Substitutions in a minibinder against a GntR family regulator

The target was a GntR family transcriptional regulator from Actinomycetes, possibly a single domain of it.

Target sequence: MTGRGSPSERLYTTLRAAILNGVFAPEQALKPQELANAEKVSLAVAREALLRLVGEGLATRLPNRGFAVPAVNAERWQQIAEARALTEPVMLRLSIERGGVDWEVRVRAAHHHLARTPPWEPGGAFVSDEWSEAHRQFHRALLEGCGNPVLLDGFDRTWTASELARRWSGAILPERDGPAEHAALEEAALSRDAERAAGLLARHVLHTAQGLTAHKD

Starting minibinder: SKLREAFEKYSEAFLKRADPELRKLLEKYFKMFLRALERLYKNGEFTFNRIREEFRKINPSMPEEEKLDPDFLNRLILQIYIYLRRRLARR

Modelled complex:
């Protein structure tokens, strides 16, 4: 997928992918002049892209006008999962209540696309960008029937925050019952079984945030 | 040990997905990674920066055709660190 649009948009897309994929170390400085030189863009373009990433929580501001990759923050990642588990099931209930045939079609299409998208990069080492986007699209499609753009904006924010955790936590995320869990979510949602769909989604969100269960005993 | 068990579980899952050529290469690296991790853990030096430092020393010691891409290595170090910290949290 080649970049489209302005130099700032292309740089933003490149940096976003690199950060999510763990190419940069946590807390690594993201120096605007170095990025500008490497990408053959102006300093202003590099700063614009970095500020956009800060707005999404994929970069942090440093003193003296610097930028950095976010820190590993397990507590924040748990808080994000909690927020999602509390809000997304409500949005799914609204989707089931309000969504019509067009919503059903979007859900089926998004699930089909996700199910057909290979979850790993060539070679099998890391989760693919294509799967990650198909995954986002499926989860968003489930909630779009709620008909409330403010709620969907909230979802987009918490999804991006959770995506960082998902991508950095690594390889076990898409393996455990992922296809089966997504199929069950689709089935429950399109059967209009609001209680089951909401429960499945809450468990799915919390399970993903925790990764494989580790017994502390 | 818990460290060995956790790392072996991680590496088994990772190697299962890797294509044959990458798997062969990573089996060499994961053996060296485990030895470094065990040393760091016993010495109380189990931090991201120390792990990254030790793993990065391994790559230059390999034949040129077996060196991991620096970005690939960075991604791998981060995943290993996060995976192990979650499994080795104090009880």
């Amino acid at each position: 997928m080649t970049g489209r649009g302005s130099p700032s948009e292309r740089l933003y897309t490149t940096l976003r992918a690199a950060i999510l994929n763990g190419v940069f170390a946590p807390e690594q400085a993201l120096k605007p002049q170095e990025l500008a030189n490497a990408e053959k863009v102006s300093l202003a373009v590099a700063r614009e892209a970095l500020l956009r990433l800060v707005g999404e929580g994929l970069a942090t501001r440093l003193p003296n006008r610097g930028f950095a990759v976010p820190a590993v923050n397990a507590e924040r990642w748990q808080q994000i999962a909690e927020a999602r588990a509390l809000t997304e099931p409500v949005m799914l209930r609204l989707s089931i209540e309000r969504g019509g045939v067009d919503w059903e079609v979007r859900v089926r299409a998004a699930h089909h696309h996700l199910a057909r998208t290979p979850p790993w990069e060539p070679g099998g080492a890391f989760v693919s960008d294509e799967w990650s986007e198909a995954h986002r699209q499926f989860h968003r499609a489930l909630l779009e029937g709620c008909g409330n753009p403010v709620l969907l904006d909230g979802f987009d924010r918490t999804w991006t925050a959770s995506e960082l955790a998902r991508r950095w936590s690594g390889a076990i995320l898409p393996e455990r019952d992922g296809p089966a869990e997504h199929a069950a979510l689709e089935e429950a949602a399109l059967s209009r079984d609001a209680e089951r769909a909401a429960g499945l989604l809450a468990r799915h969100v919390l399970h993903t945030a925790q990764g494989l269960t580790a017994h502390k005993d | 040990s818990k460290l060995r068990e956790a790392f072996e579980k991680y590496s088994e899952a990772f190697l299962k997905r890797a294509d044959p050529e990458l798997r062969k290469l990573l089996e060499k690296y994961f053996k060296m990674f485990l030895r470094a991790l065990e040393r760091l853990y016993k010495n109380g030096e189990f931090t991201f920066n120390r792990i990254r430092e030790e793993f990065r020393k391994i790559n230059p010691s390999m034949p040129e055709e077996e060196k991991l891409d620096p970005d690939f290595l960075n991604r791998l170090i981060l995943q290993i660190y996060i995976y192990l910290r979650r499994r080795l949290a104090r009880r």

All structures and binding effects described here were predicted by computation, not measured in a laboratory.

1. With threonine in place of binder Arg17 (helix 1) and serine in place of Arg75 (helix 4), the mutant scored far below the starting design. It could not be placed reliably on the target. Arg17 had lain against target Trp120 and hydrogen-bonded to the Gly124 and Ala125 backbone, while Arg75 had bonded to target Asn21 and formed a salt bridge with Glu121. Short, neutral side chains probably could not replace these links.

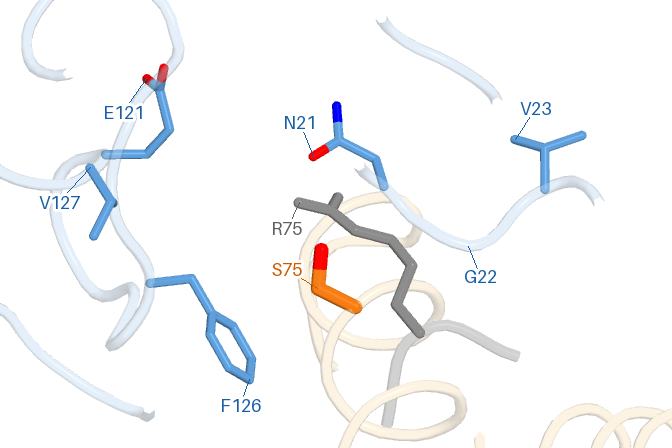
Serine in place of binder Arg75 near target Asn21, Glu121 and Phe126, with the old side chain gray, the new one orange and target residues blue. Only one of the repeated predictions is pictured each time, with dashes for its possible hydrogen bonds; the discussion ignores those that don't recur across predictions.

2. Tyrosine in place of Asp71 and threonine in place of Arg86, both in binder helix 4, were predicted to be tolerated but were not kept. The tyrosine met target Val23 as the aspartate had, and position 86 still only grazed the target around Gly211.

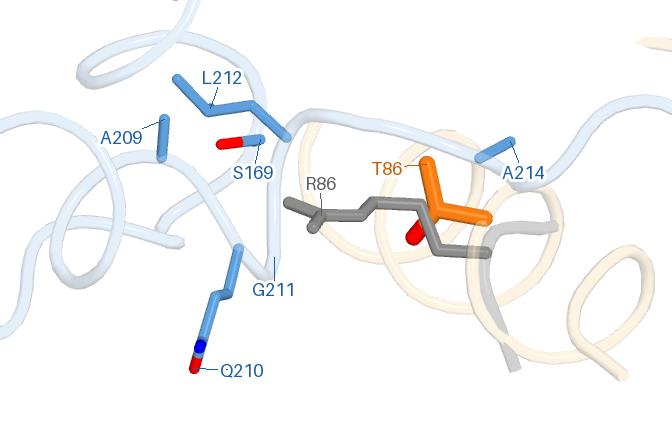
Threonine in place of binder Arg86, near target Ser169, Gly211 and Leu212.

3. A mutant with methionine in place of Gln79 and arginine in place of Tyr83, also in helix 4, scored level with the starting design, which was retained. Methionine preserved the contacts with target Phe126 and Gly170. The arginine reached target Ser169 and bonded to the Gly170 backbone, without evident net benefit.

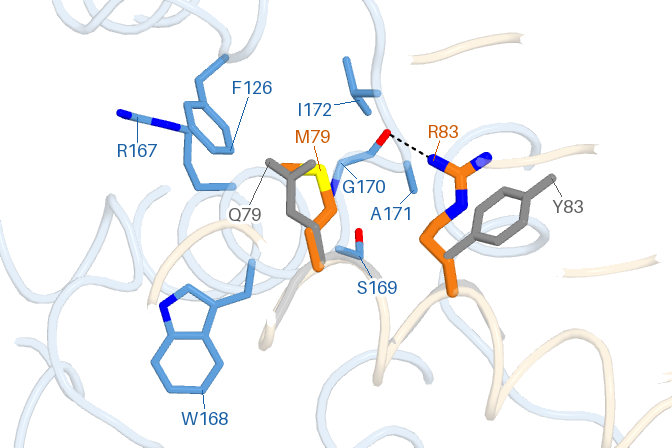
Methionine and arginine in place of binder Gln79 and Tyr83, near target Phe126, Ser169 and Gly170.

4. Methionine in place of Arg75, with glutamine in place of Arg87 farther along helix 4, was predicted to be damaging. Methionine still touched target Asn21 and Phe126 but offered neither the hydrogen bonds nor the charge to pair with Glu121. That loss seemed the likelier cause, since binder Arg87 had no steady partner at this stage.

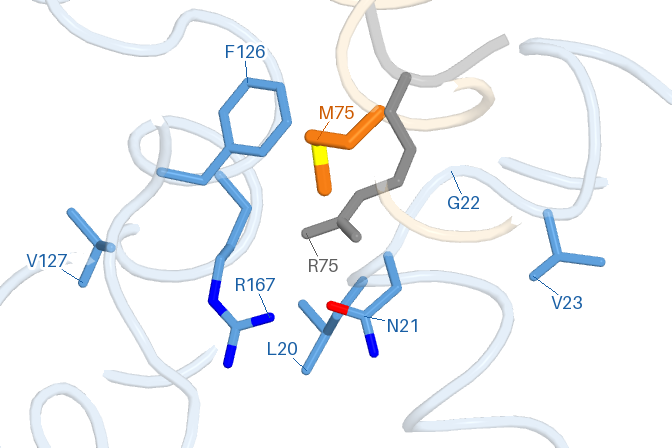
Methionine in place of binder Arg75, near target Asn21 and Phe126.

5. Serine in place of both Ile82 (helix 4) and Arg90 (the binder's tail) scored above the start, giving a new best design so far. Isoleucine had touched target Val72, Trp77, Trp168 and Ser169. The smaller serine stayed against Val72 and Trp168 and bonded to the latter's backbone, while binder Tyr81 gained target Pro26 and Val72. Less bulk may have let the helix settle differently, though the substitution at 90, which made no steady contact, could have contributed.

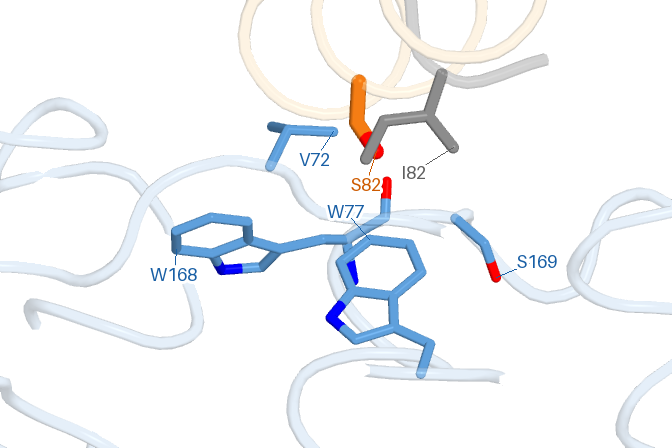
Serine in place of binder Ile82, among target Val72, Trp77, Trp168 and Ser169.

6. Arginine in place of Lys2 (helix 1) and asparagine in place of Leu78 (helix 4) were predicted to be tolerated, and were not carried forward. Leucine's contacts with target Gly22, Pro26 and Trp168 gave way to hydrogen bonds with the Gly22 and Phe24 backbone. The binder shifted and its Ser82 lost the bond to target Trp168, so gains and losses perhaps cancelled.

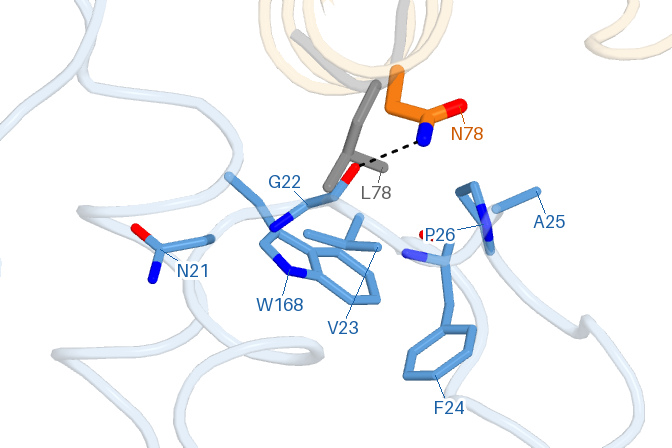
Asparagine in place of binder Leu78, near target Gly22, Phe24 and Trp168.

7. The mutant carrying phenylalanine in place of Leu78 and alanine in place of Arg87 scored below the best design so far. The ring added contacts with target Phe24 and Ala25, but the binder moved, and alanine lost the backbone bond that Arg87 had by then formed with target His215. Either the added bulk or the missing arginine could have been responsible.

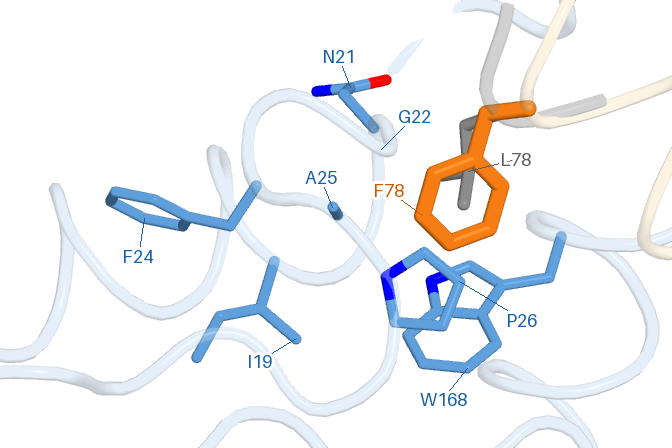
Phenylalanine in place of binder Leu78, near target Phe24, Ala25, Pro26 and Trp168.

8. Proline in place of Lys28 (helix 2), together with leucine in place of Gln79, was predicted to be damaging. Leucine kept target Phe126 and Gly170 and added Trp168, which hardly explained the decline. Binder position 28 made no steady target contact, but proline lacks the amide hydrogen a helix needs and may have disturbed the fold.

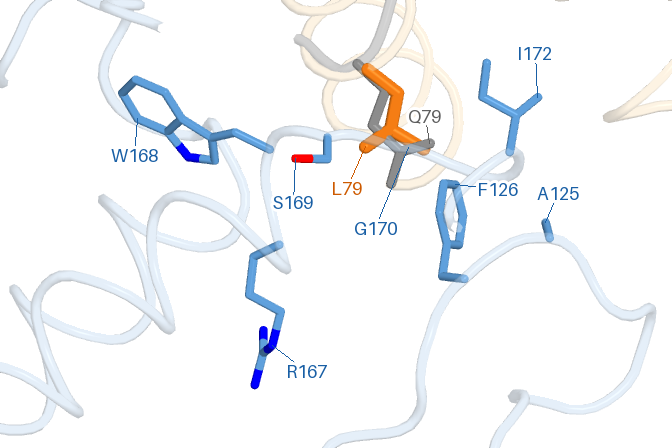
Leucine in place of binder Gln79, near target Phe126, Trp168 and Gly170.

9. Valine in place of Ala18, in the loop after helix 1, and alanine in place of Arg86 were predicted to be advantageous, and both were kept. Ala18 had only brushed the target, whereas valine rested on its Gly124 and Ala125. Position 86 gave up a broad contact patch, retaining only target Trp77, while binder Arg87 gained bonds to the target's Gly211 and Leu212 backbone. A snugger loop, more room for Arg87, or both may have helped.

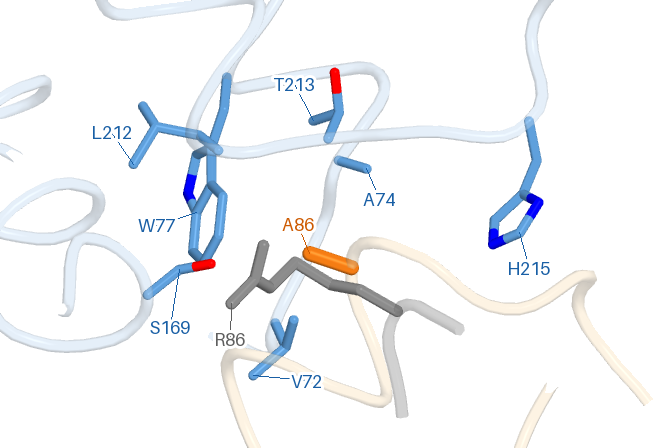
Alanine in place of binder Arg86, near target Val72, Trp77 and Leu212.

10. With valine in place of Arg17 and isoleucine in place of Val18, the mutant scored below the best design so far. Val17 touched target Trp120 and Ala125, but the hydrogen bonds to that loop's backbone disappeared, a plausible cost of a nonpolar side chain. Ile18 met only target Gly124.

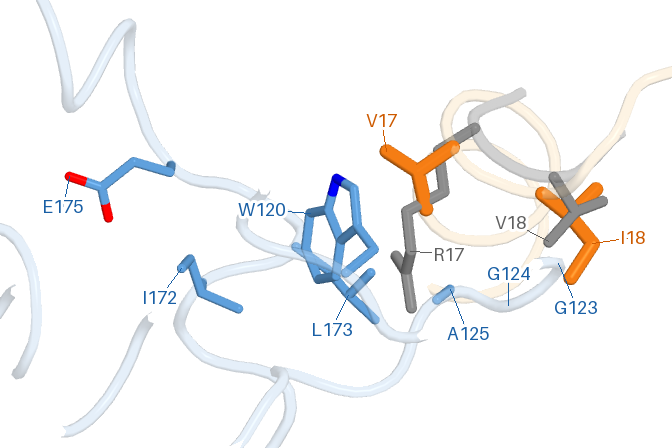
Valine and isoleucine in place of binder Arg17 and Val18, near target Trp120, Gly124 and Ala125.

11. Valine in place of Ala86 and threonine in place of Leu88, late in helix 4, were predicted to be tolerated and were not adopted. Valine added target Ala74 and Thr213 to its Trp77 contact, but binder Arg87 lost its hold on target Leu212's backbone and on Thr213, a seemingly even trade. Position 88 remained without a steady partner.

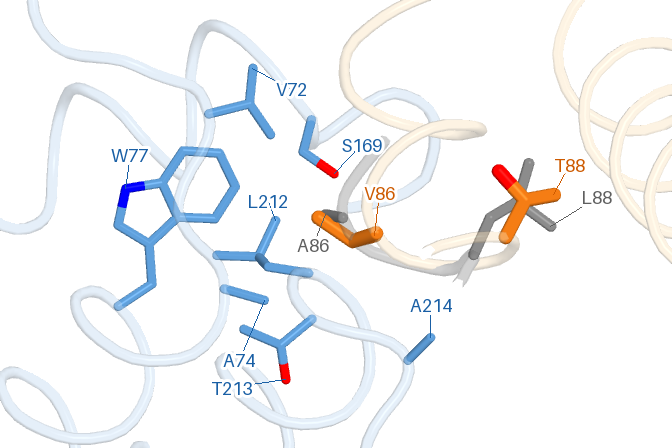
Valine and threonine in place of binder Ala86 and Leu88, near target Ala74, Trp77 and Thr213.

12. Isoleucine in place of Arg17 and leucine in place of Arg75 were predicted to be severely damaging. The binder shifted, and Ile17 met target Ile172 instead of the Trp120 loop. Leu75 touched target Asn21 and Phe126 and removed a like charge near Arg167, but forfeited the Glu121 salt bridge. Length alone, or greasiness alone, would not supply the arginines' polar links, whose loss again looked costly.

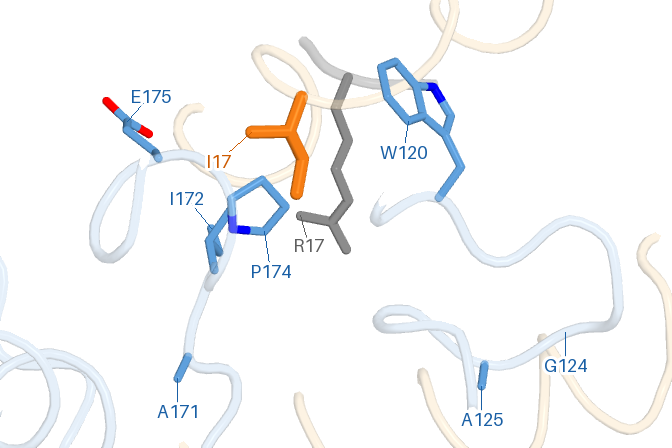
Isoleucine in place of binder Arg17, near target Trp120, Ala125 and Ile172.

13. Arginine in place of Glu12 (helix 1) and asparagine in place of Leu78 scored above the best design so far, and this mutant replaced it. Asn78 bonded to the target's Gly22 backbone and touched Ala25, while binder Arg75 regained its bonds to target Asn21. An amide seemed suited to this exposed backbone. Still, the same asparagine had brought no gain in mutant 6, so the intervening substitutions or Arg12, despite having no steady target contact, may have mattered.

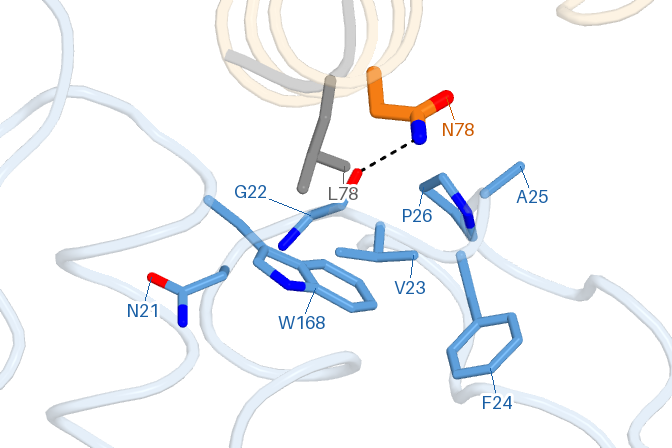
Asparagine in place of binder Leu78, near target Asn21, Gly22 and Ala25.

14. Glutamate in place of Tyr41 (helix 2) and arginine in place of Asn74 (helix 4) scored about even with the best design so far and were set aside. Position 41 had no steady partner either way. Arg74 only skimmed target Gly22 and Val23, suggesting that asparagine's bond to the Val23 backbone was dispensable.

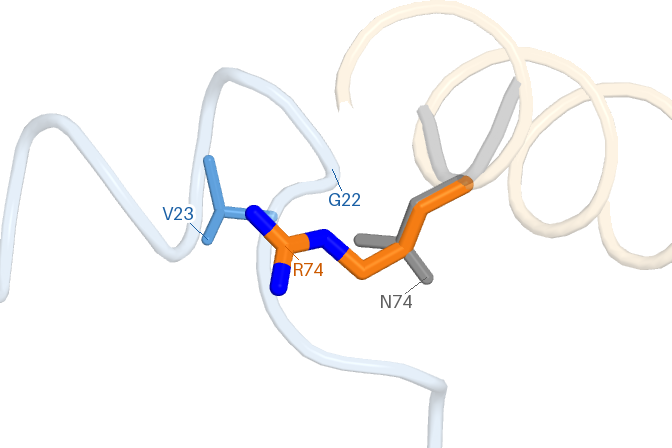
Arginine in place of binder Asn74, beside target Gly22 and Val23.

15. Arginine in place of Lys2 and glutamate in place of Arg39 (helix 2) were predicted to be tolerated, leaving the best design so far unchanged. Arg2 gained a hydrogen bond to target His215, while binder Arg87 lost its bond to the target's Ser169 backbone. Position 39 stayed out of the interface.

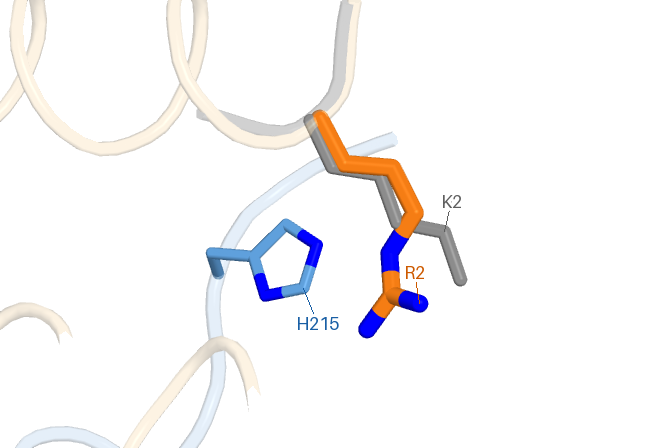
Arginine in place of binder Lys2, beside target His215.

16. A mutant with isoleucine in place of Ser82 and leucine in place of Arg85, both in helix 4, scored far below the best design so far. Leucine touched target Val72 as arginine had. Isoleucine added target Pro26 and Val72 to the Trp168 contact, yet binder Gln79, Tyr83 and Ala86 lost their links to target Arg167, Ser169 and Trp77, respectively. Bulk at 82 may have propped the helix away, consistent with mutant 5, although neither mutant isolated that position.

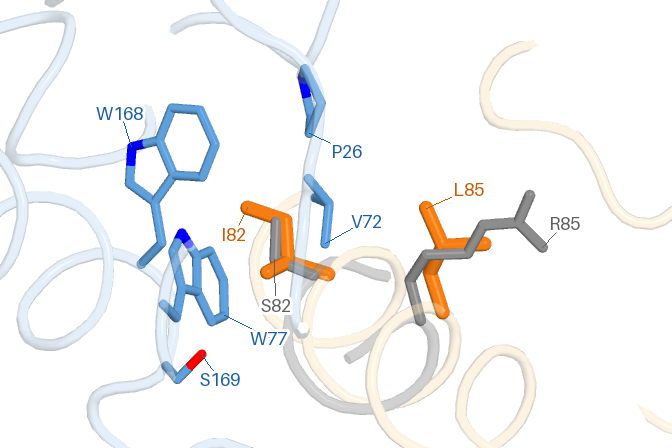
Isoleucine and leucine in place of binder Ser82 and Arg85, near target Pro26, Val72 and Trp168.

17. Tryptophan in place of Phe14 (helix 1) and glutamate in place of Gln79 were predicted to be damaging. Glutamate kept target Phe126 and Gly170 but lost the bond to Arg167's backbone, probably because a carboxylate cannot donate one. Tryptophan reached target Phe126 as well as Ala125, yet binder Val18 and Asp19 lost contacts, perhaps through crowding.

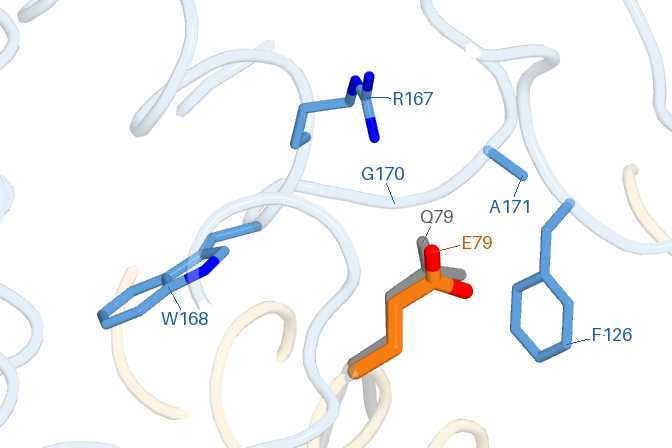
Glutamate in place of binder Gln79, near target Phe126, Arg167 and Gly170.

18. With phenylalanine in place of the loop residue Asp19 and alanine in place of Arg87, the mutant scored far below the best design so far. No dependable binding arrangement emerged. Asp19 had paired backbone to backbone with target Gly123, and a bulky ring may have upset that fit. Alanine could not reproduce Arg87's bonds to the target backbone at Ser169, Gly211 and Leu212.

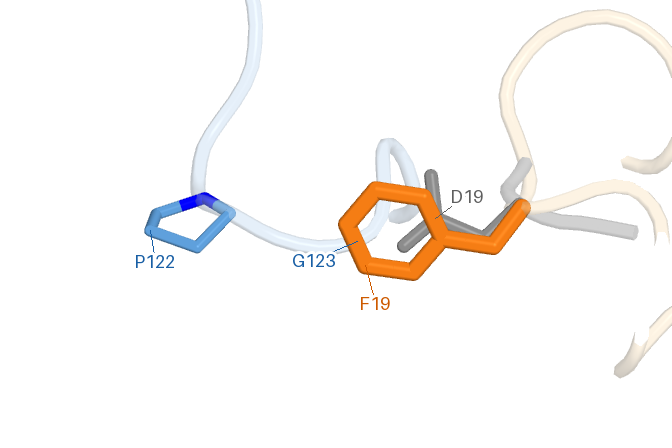
Phenylalanine in place of binder Asp19, overlaid on the earlier design's pose beside target Pro122 and Gly123.

The best design overall was mutant 13, which scored far above the start and had a confidently predicted interface. It carried Arg12, Val18, Asn78, Ser82, Ala86 and Ser90 as its substitutions.

Final minibinder: SKLREAFEKYSRAFLKRVDPELRKLLEKYFKMFLRALERLYKNGEFTFNRIREEFRKINPSMPEEEKLDPDFLNRLINQIYSYLRARLASR

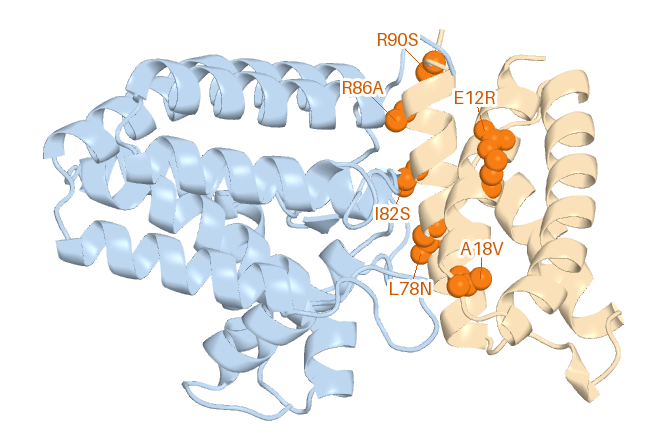
The final complex, with the target pale blue, the binder pale orange and side chains that differ from the start shown as orange spheres.

The predictions favored a binder that fed hydrogen bonds to the target's exposed backbone, although substitutions always came in pairs and individual roles remained inferences. Arginine was preferred at binder position 17 for target Gly124 and Ala125, at 75 for target Asn21 and Glu121, and at 87 for target Ser169, Gly211 and Leu212. Binder Phe14, Val18 and Asp19 fitted the target's Gly123 to Ala125 loop, with binder Phe72 against target Phe126.

Along helix 4, the predictions favored amides at 78 and 79, facing the backbone of target Gly22 and Arg167, and small residues at 82 and 86, against target Trp168 and Trp77. They argued against removing the three arginines, adding bulk at 14, 19, 78 or 82, placing a negative charge at 79, or putting proline in helix 2. Extra hydrophobic contact was not a dependable route to stronger predicted binding.